Substitutions in a minibinder against Cryptosporidium sulfhydryl oxidase

The target is a sulfhydryl oxidase from Cryptosporidium.

Target sequence: MFWFKKRIDEQCKEENCKDNPIDPSNLEFVENRRGKPPNTKEIGRATWLYLHTIANQYPINPTEQDIEEWSKWFNSFTKLYPCKLCRTGISKVIKNFPPRLSNRDDFILWVCEFHNLINKDLGIETKPCNIKKLIEMYP

Starting binder sequence: GEEEEEEEEERRRRRLRELIELARYIAAYAFRKYREEPEDEEDYEEIEEEFKQFEKMTERILKKHFRRRAQ

Backbone model:
Amino acid sequence: MFWFKKRIDEQCKEENCKDNPIDPSNLEFVENRRGKPPNTKEIGRATWLYLHTIANQYPINPTEQDIEEWSKWFNSFTKLYPCKLCRTGISKVIKNFPPRLSNRDDFILWVCEFHNLINKDLGIETKPCNIKKLIEMYP
Amino acid sequence: GEEEEEEEEERRRRRLRELIELARYIAAYAFRKYREEPEDEEDYEEIEEEFKQFEKMTERILKKHFRRRAQ
Repeated sequence: MFWFKKRIDEQCKEENCKDNPIDPSNLEFVENRRGKPPNTKEIGRATWLYLHTIANQYPINPTEQDIEEWSKWFNSFTKLYPCKLCRTGISKVIKNFPPRLSNRDDFILWVCEFHNLINKDLGIETKPCNIKKLIEMYP
Repeated sequence: GEEEEEEEEERRRRRLRELIELARYIAAYAFRKYREEPEDEEDYEEIEEEFKQFEKMTERILKKHFRRRAQ
């Protein structure tokens, strides 16, 4: 069932709604957006940049408290995404594919795999998940 | 050397501020979109409180872990 893809397509009315990679070494798109309301695609790009970058900040060897805090943070993030049907679809994906928080490499790879799952559901080309490249791309 | 470590730490602090600003931008935009395109459930006060808590959690985990990693 691809209701998540249907919901996303209905909300995106601009031509280039494909998920383009955001250059993590350049956050100028954030500064360029201060004077303009972003569309749904731009929010999606900013969200992926944010998730990939913050995953690189996850502790290498997290304590049990770290895992609990980050799990609560991620759950809160999924409740706040500005699209009710998107939140429902994300919740269904996460129910069967919860974040891997055992160590930093696992979480970085999980975010990439989660990104690919969403892109696949949207008909967008997926990307290989390579831990060394992900760390370099999102410093 | 000591100068390279200070420059690297300053770049890390700048990235931390940028990540916090990005989280605030996403939260503020999402909050505005809820007001412009209300869903059937219309409790903006509850949603606003959830965004405030999300921003606080984001700052706490980022400040806690950036400092640890910089060492």

All structures and binding outcomes here are computed estimates that have not been tested experimentally.

1. Is the p.Tyr29Met/p.Glu39Gly/p.Thr58Ser variant predicted to bind more strongly or weakly than the starting design? Neither, it is about on par. In the binder's first helix, Met29 still touches target Pro38 but loses tyrosine's backbone hydrogen bond and Ile43 contact. Loop residue Gly39 gives up target Lys84 and Arg87. In the second helix, Ser58 keeps a hydrogen bond to target Trp73 but releases Tyr50. The binder shifts, and the starting design is retained.

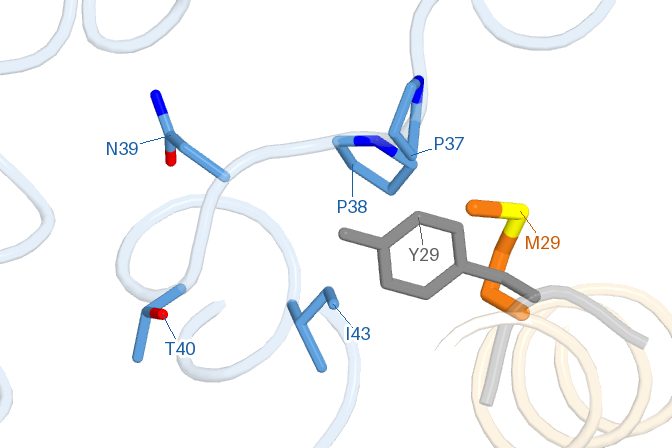
The p.Tyr29Met site near target Pro38 and Ile43, with the old side chain gray, the new one orange and target residues blue. These views use one predicted model apiece and draw its polar contacts as dashes; the description keeps to bonds found in a majority of the models.

2. What is the expected effect of p.Thr58Ala relative to the best design so far? Binding is likely impaired. Binder Thr58 hydrogen-bonds to target Tyr50 and Trp73, while the alanine variant cannot be placed reliably. Since serine was tolerated in step 1, the missing hydroxyl is a plausible cause.

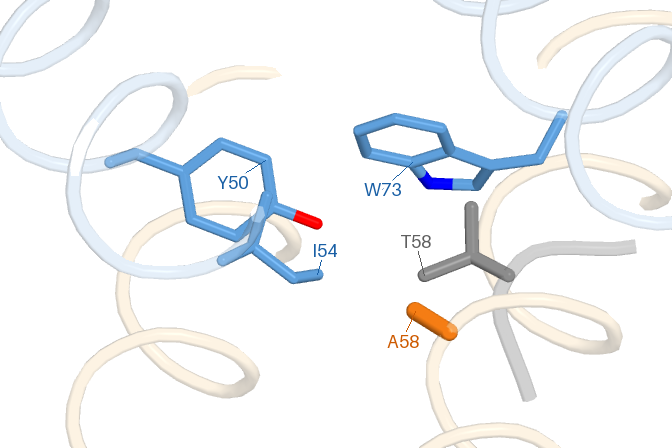
The p.Thr58Ala site with target Tyr50, Ile54 and Trp73.

3. Would the binder be expected to bind better or worse after p.Ala28Asn? Neither, it should be similar. Neither side chain at this first-helix position makes lasting contact with the target, so the added amide has no partner. Ala28 stays.

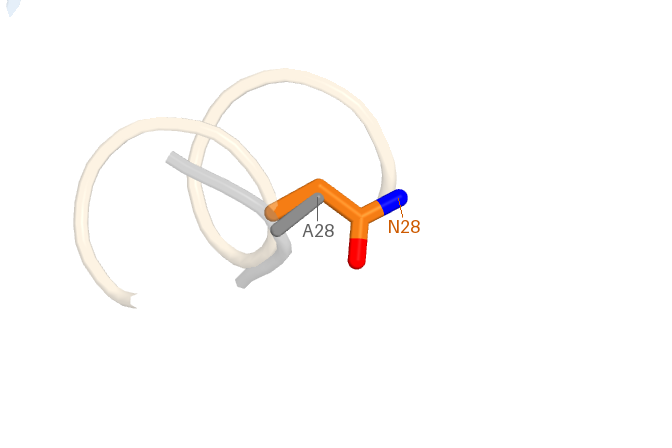
The p.Ala28Asn site, with no target residue close enough to draw.

4. Does p.Glu39Tyr impair predicted binding? No, binding is left intact. Binder Tyr39 still rests against target Lys84, but loses the hydrogen bond to its backbone and the salt bridge with Arg87. Those polar links appear dispensable, although the substitution is not adopted.

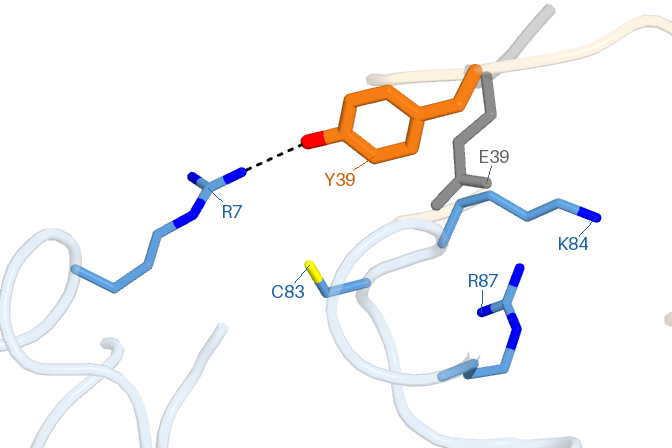
The p.Glu39Tyr site with target Cys83, Lys84 and Arg87.

5. Where does p.Phe51Trp/p.Ile61Ala/p.Phe66His stand in predicted binding? Behind the best design so far. In the binder's second helix, Phe51 touches target Leu80, Ile61 touches Trp70 and Trp73, and Phe66 touches Gln57. The variant has no dependable placement. Alanine may leave the tryptophans poorly covered, but the substitutions cannot be judged separately.

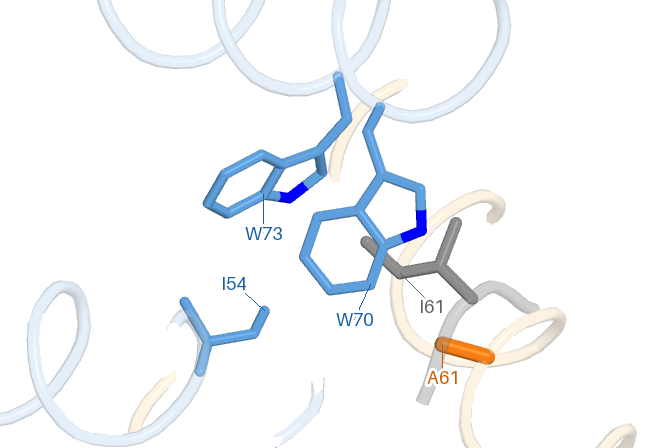
The p.Ile61Ala site, laid onto the earlier design's pose, with target Ile54, Trp70 and Trp73.

6. Is p.Arg68Asp predicted to make a stronger or weaker binder? Neither, it is about on par. Near the binder's C-terminus, Arg68 forms a salt bridge with target Asp66. Aspartate loses it and the binder shifts, suggesting that this charge pair contributes little. Arg68 is retained.

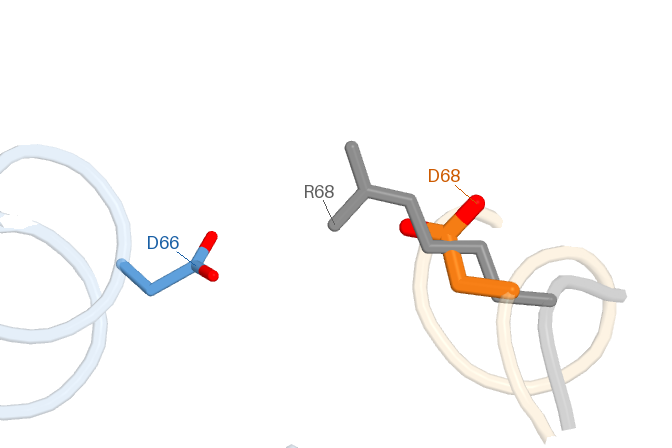
The p.Arg68Asp site with target Asp66.

7. What binding outcome is expected for p.Tyr29Gln/p.Glu39Gly/p.Phe54His? Likely improved, making this the best design so far. Binder Gln29 keeps only its contact with target Pro38, and Gly39 disengages. In the second helix, His54 gives up phenylalanine's contact with target Tyr50, stays against Trp73, Ser76, Phe77 and Leu80, and adds a hydrogen bond to Ser76. A polar ring plausibly suits this hydrophobic patch with its neighboring hydroxyl, but the binder also shifts and no substitution earns sole credit.

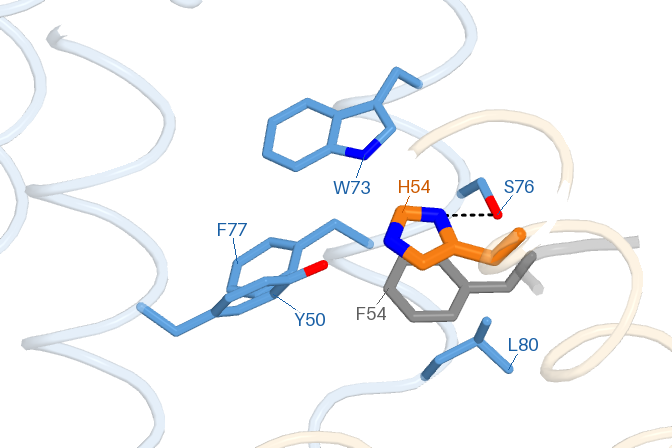
The p.Phe54His site with target Tyr50, Trp73, Ser76, Phe77 and Leu80.

8. Would predicted binding be better or worse after p.Ile61Lys/p.Leu62Thr/p.His65Trp? Much worse, apparently. Beforehand, binder Ile61 lies against target Trp70 and Trp73, Leu62 against Ile54 and Gln57, and His65 against Pro59, Asp66 and Trp70. Afterward, no trustworthy arrangement emerges. Charge beside the tryptophans, a smaller side chain at 62 or extra bulk at 65 could each contribute.

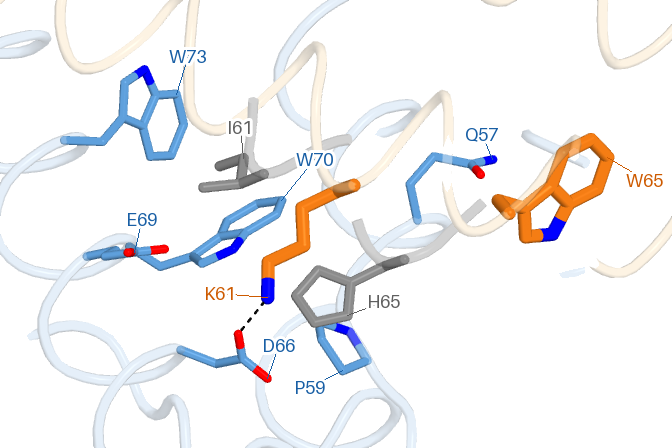
The p.Ile61Lys and p.His65Trp sites with target Pro59, Asp66, Trp70 and Trp73.

9. Is p.Glu18Met expected to impair binding? No, it should be left intact. This first-helix position trades contact with target Ser25 for contact with Pro24. A nonpolar side chain seems to offer no advantage beside this target loop, and Glu18 stays.

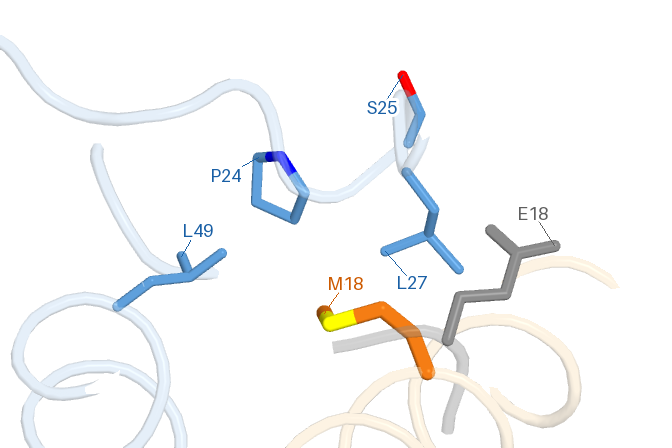
The p.Glu18Met site with target Pro24, Ser25, Leu27 and Leu49.

10. Where is p.Tyr34Asn/p.Glu50Val/p.His54Phe predicted to stand? Behind the best design so far. Binder Asn34 touches target Pro82 and hydrogen-bonds to Arg87, which tyrosine only grazed. Val50 meets target Lys79 instead of brushing Leu80. Phe54 regains target Tyr50 but loses the Ser76 hydrogen bond. That loss fits a preference for histidine, as in step 7, though neither step isolates it.

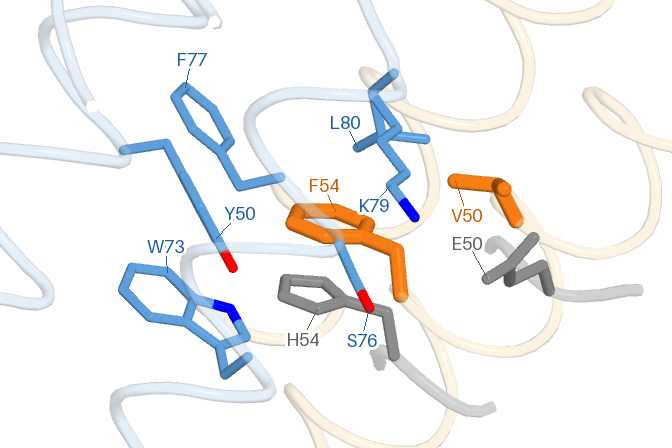
The p.His54Phe and p.Glu50Val sites with target Tyr50, Trp73, Ser76, Lys79 and Leu80.

11. Is p.Leu16Ala/p.Leu22Phe/p.Phe51Tyr a stronger or weaker binder in the model? Neither, it is about on par and is not kept. Binder position 16 is out of contact either way, Phe22 loses leucine's contact with target Leu27, and Tyr51 preserves contact with Leu80. An added hydroxyl on that ring seems tolerable.

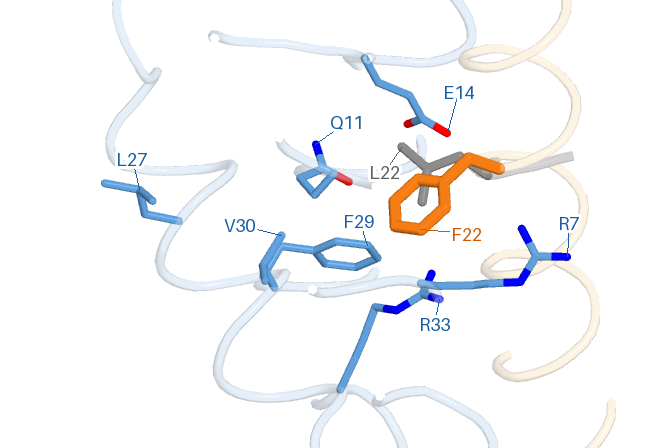
The p.Leu22Phe site with target Leu27, Phe29, Val30 and Arg33.

12. What is the expected outcome of p.Ile61Leu? Binding is likely improved, and this becomes the best design so far. Binder Leu61 retains target Trp70 and Trp73 and also reaches Glu69. Leucine branches farther from the backbone and generally suits helices better than isoleucine, and either property may help. Elsewhere, binder Glu37 gains a hydrogen bond to the backbone of target Lys84.

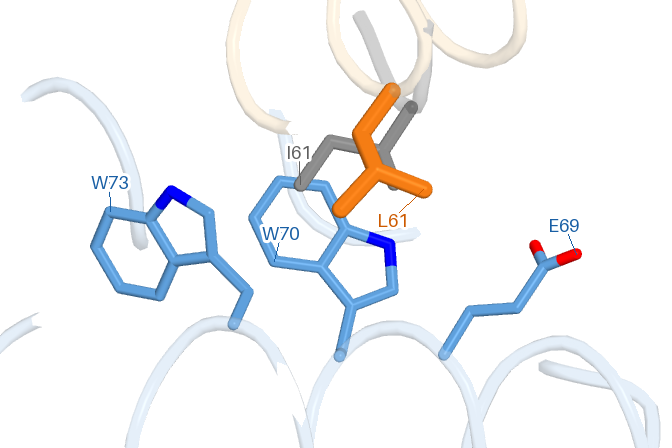
The p.Ile61Leu site with target Glu69, Trp70 and Trp73.

13. Should the binder bind better or worse after p.Phe51Lys? Worse, the prediction suggests. Binder Phe51 rests on target Leu80, which lysine only skims, and binder Glu37 loses its new hydrogen bond. A positive charge is probably a poor match for this leucine, especially with target Lys79 next door.

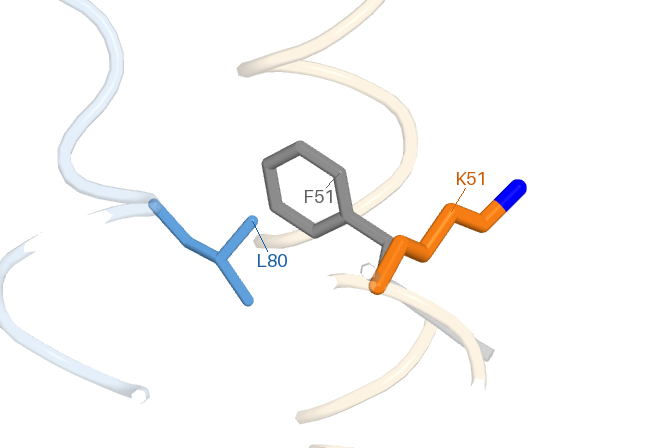
The p.Phe51Lys site with target Leu80.

14. Does p.Tyr25Gln impair modeled binding? Yes, binding is impaired. In the first helix, Tyr25 only brushes target Pro38, and glutamine holds no contact. That small loss hardly explains the result, but the binder also shifts, separating its Leu22 from target Tyr50 and its Gln29 from Ile43. The ring may help seat the helix.

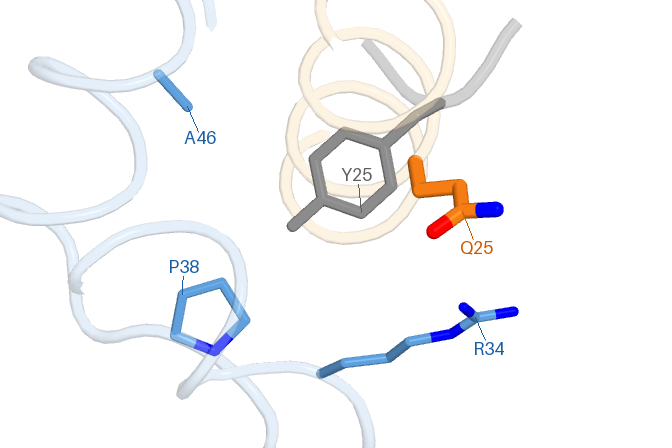
The p.Tyr25Gln site with target Arg34, Pro38 and Ala46.

15. Where does p.Glu42Tyr stand in expected binding? Behind the best design so far. Binder Glu42, in the second helix, has no lasting partner, whereas tyrosine touches and hydrogen-bonds to target Arg87. However, the binder moves, its Glu37 leaves target Lys84 and its Lys33 leaves Ile43. The new contact may cost more than it provides.

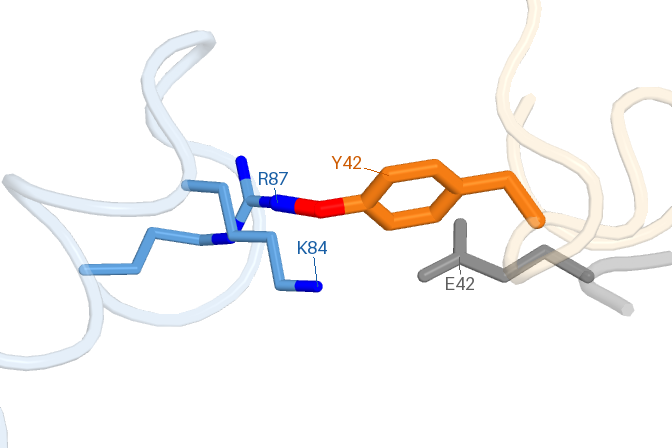
The p.Glu42Tyr site with target Lys84 and Arg87.

16. Is p.Thr58Phe predicted to be a stronger or weaker binder? Far weaker. Binder Thr58 hydrogen-bonds to target Trp73, and with phenylalanine the model finds no convincing complex. The ring lacks a hydroxyl and is probably too large for the space among the target's aromatic residues.

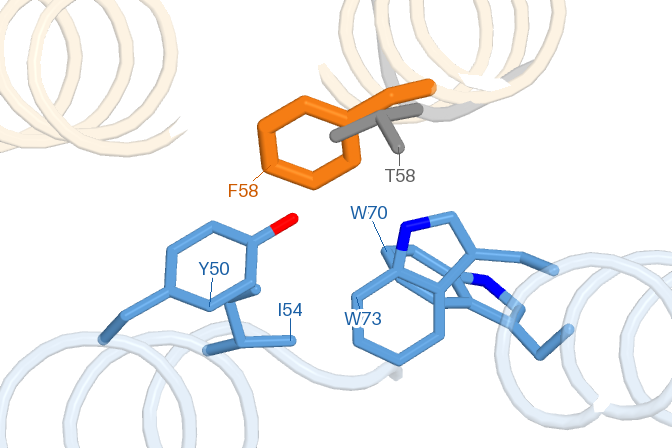
The p.Thr58Phe site with target Tyr50, Ile54, Trp70 and Trp73.

17. What binding outcome is expected for p.Thr58Ile? Likely impaired. Binder Ile58 touches target Ile54, Trp70 and Trp73, but cannot make threonine's hydrogen bond, and the binder shifts. With alanine, phenylalanine and isoleucine all falling behind, this position appears to need a small hydroxyl-bearing side chain more than added hydrophobic contact.

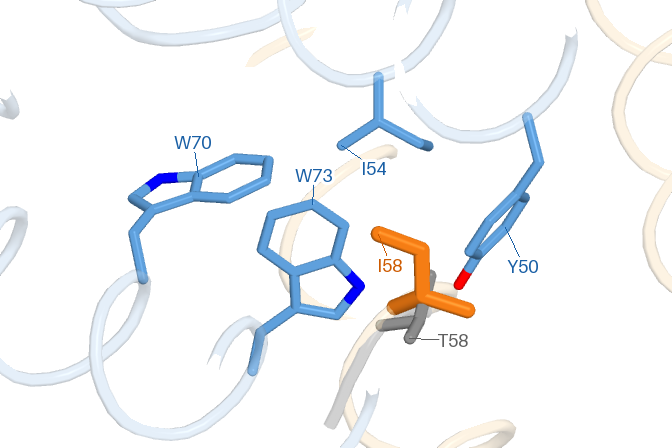
The p.Thr58Ile site with target Tyr50, Ile54, Trp70 and Trp73.

18. Would binding be better or worse after p.His65Glu? Much better, by prediction, so this becomes the best design so far. Binder His65 touches target Pro59, Asp66 and Trp70 and hydrogen-bonds to Asp66, while glutamate keeps only Pro59. These local contacts do not explain the gain. A shift in placement might: binder Ile26 reaches target Thr47, Ala30 reaches Leu80, and Glu37 forms a salt bridge with Arg87.

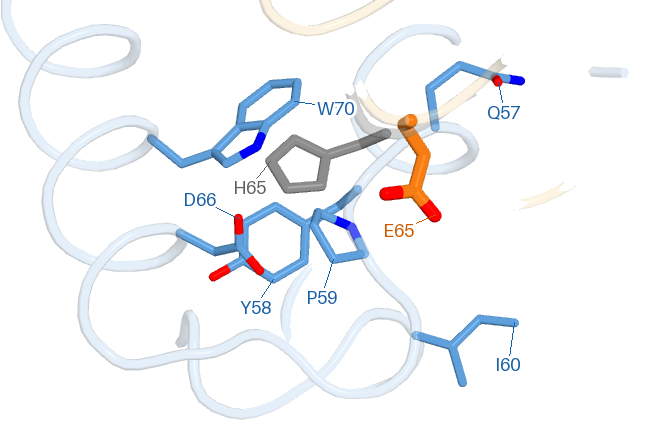
The p.His65Glu site with target Gln57, Pro59, Asp66 and Trp70.

19. Does p.Phe51Val impair predicted binding? No, binding is left intact. Binder Phe51 lies against target Lys79 and Leu80, while valine just grazes Leu80. Extensive contact therefore seems unnecessary, and lysine's setback in step 13 more plausibly reflects its charge. Phe51 is retained.

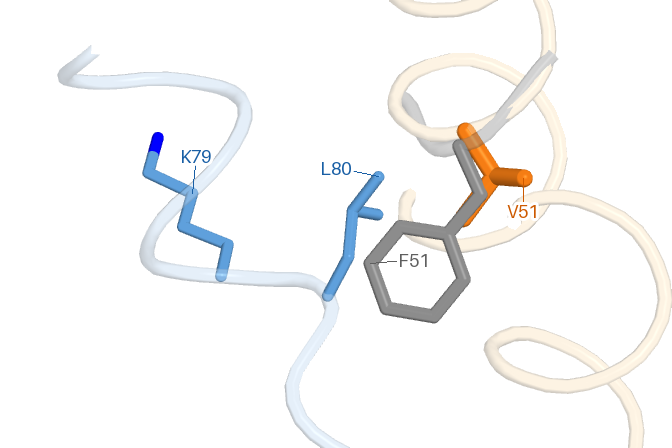
The p.Phe51Val site with target Lys79 and Leu80.

The best design overall comes from step 18 and carries p.Tyr29Gln/p.Glu39Gly/p.Phe54His/p.Ile61Leu/p.His65Glu. It is predicted to bind far better than the starting design, with a confidently modeled interface.

Final binder sequence: GEEEEEEEEERRRRRLRELIELARYIAAQAFRKYREEPGDEEDYEEIEEEFKQHEKMTERLLKKEFRRRAQ

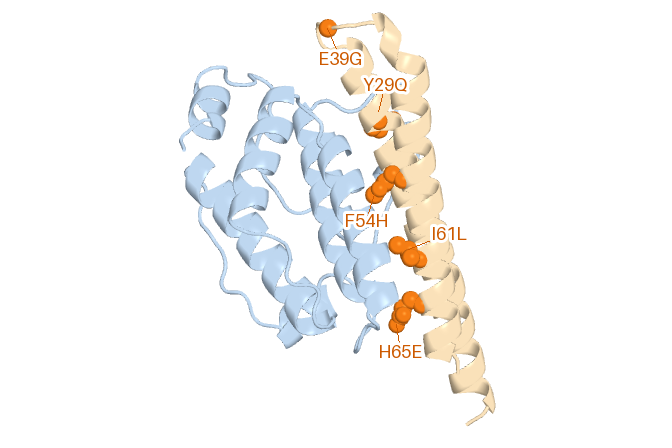
The final complex, with the target pale blue, the binder pale orange and side chains that differ from the start shown as orange spheres.

The predictions favor a binder whose second helix fits closely around target Tyr50, Trp70 and Trp73. Binder position 58 appears to need a small side chain with a hydroxyl, such as threonine, to hydrogen-bond to Trp73. Leucine is preferred over isoleucine at 61, against the tryptophans. Histidine at 54, hydrogen-bonded to target Tyr50 and Ser76, is favored but was only compared in combinations. Glutamate at 65, beside target Pro59, gives the largest predicted gain, possibly by letting the binder reseat.

On the binder's first helix, the favored design keeps nonpolar Leu22, Ala23 and Ile26 against target Tyr50, and Tyr25 fares better than glutamine. Loop residue Glu37 engages target Lys84 and Arg87, while binder positions 18, 28, 39 and 68 tolerate the substitutions tried. The predictions argue against nonpolar side chains at 58, lysine at 51, tyrosine at 42, and combinations that strip hydrophobic bulk from 61 and 62.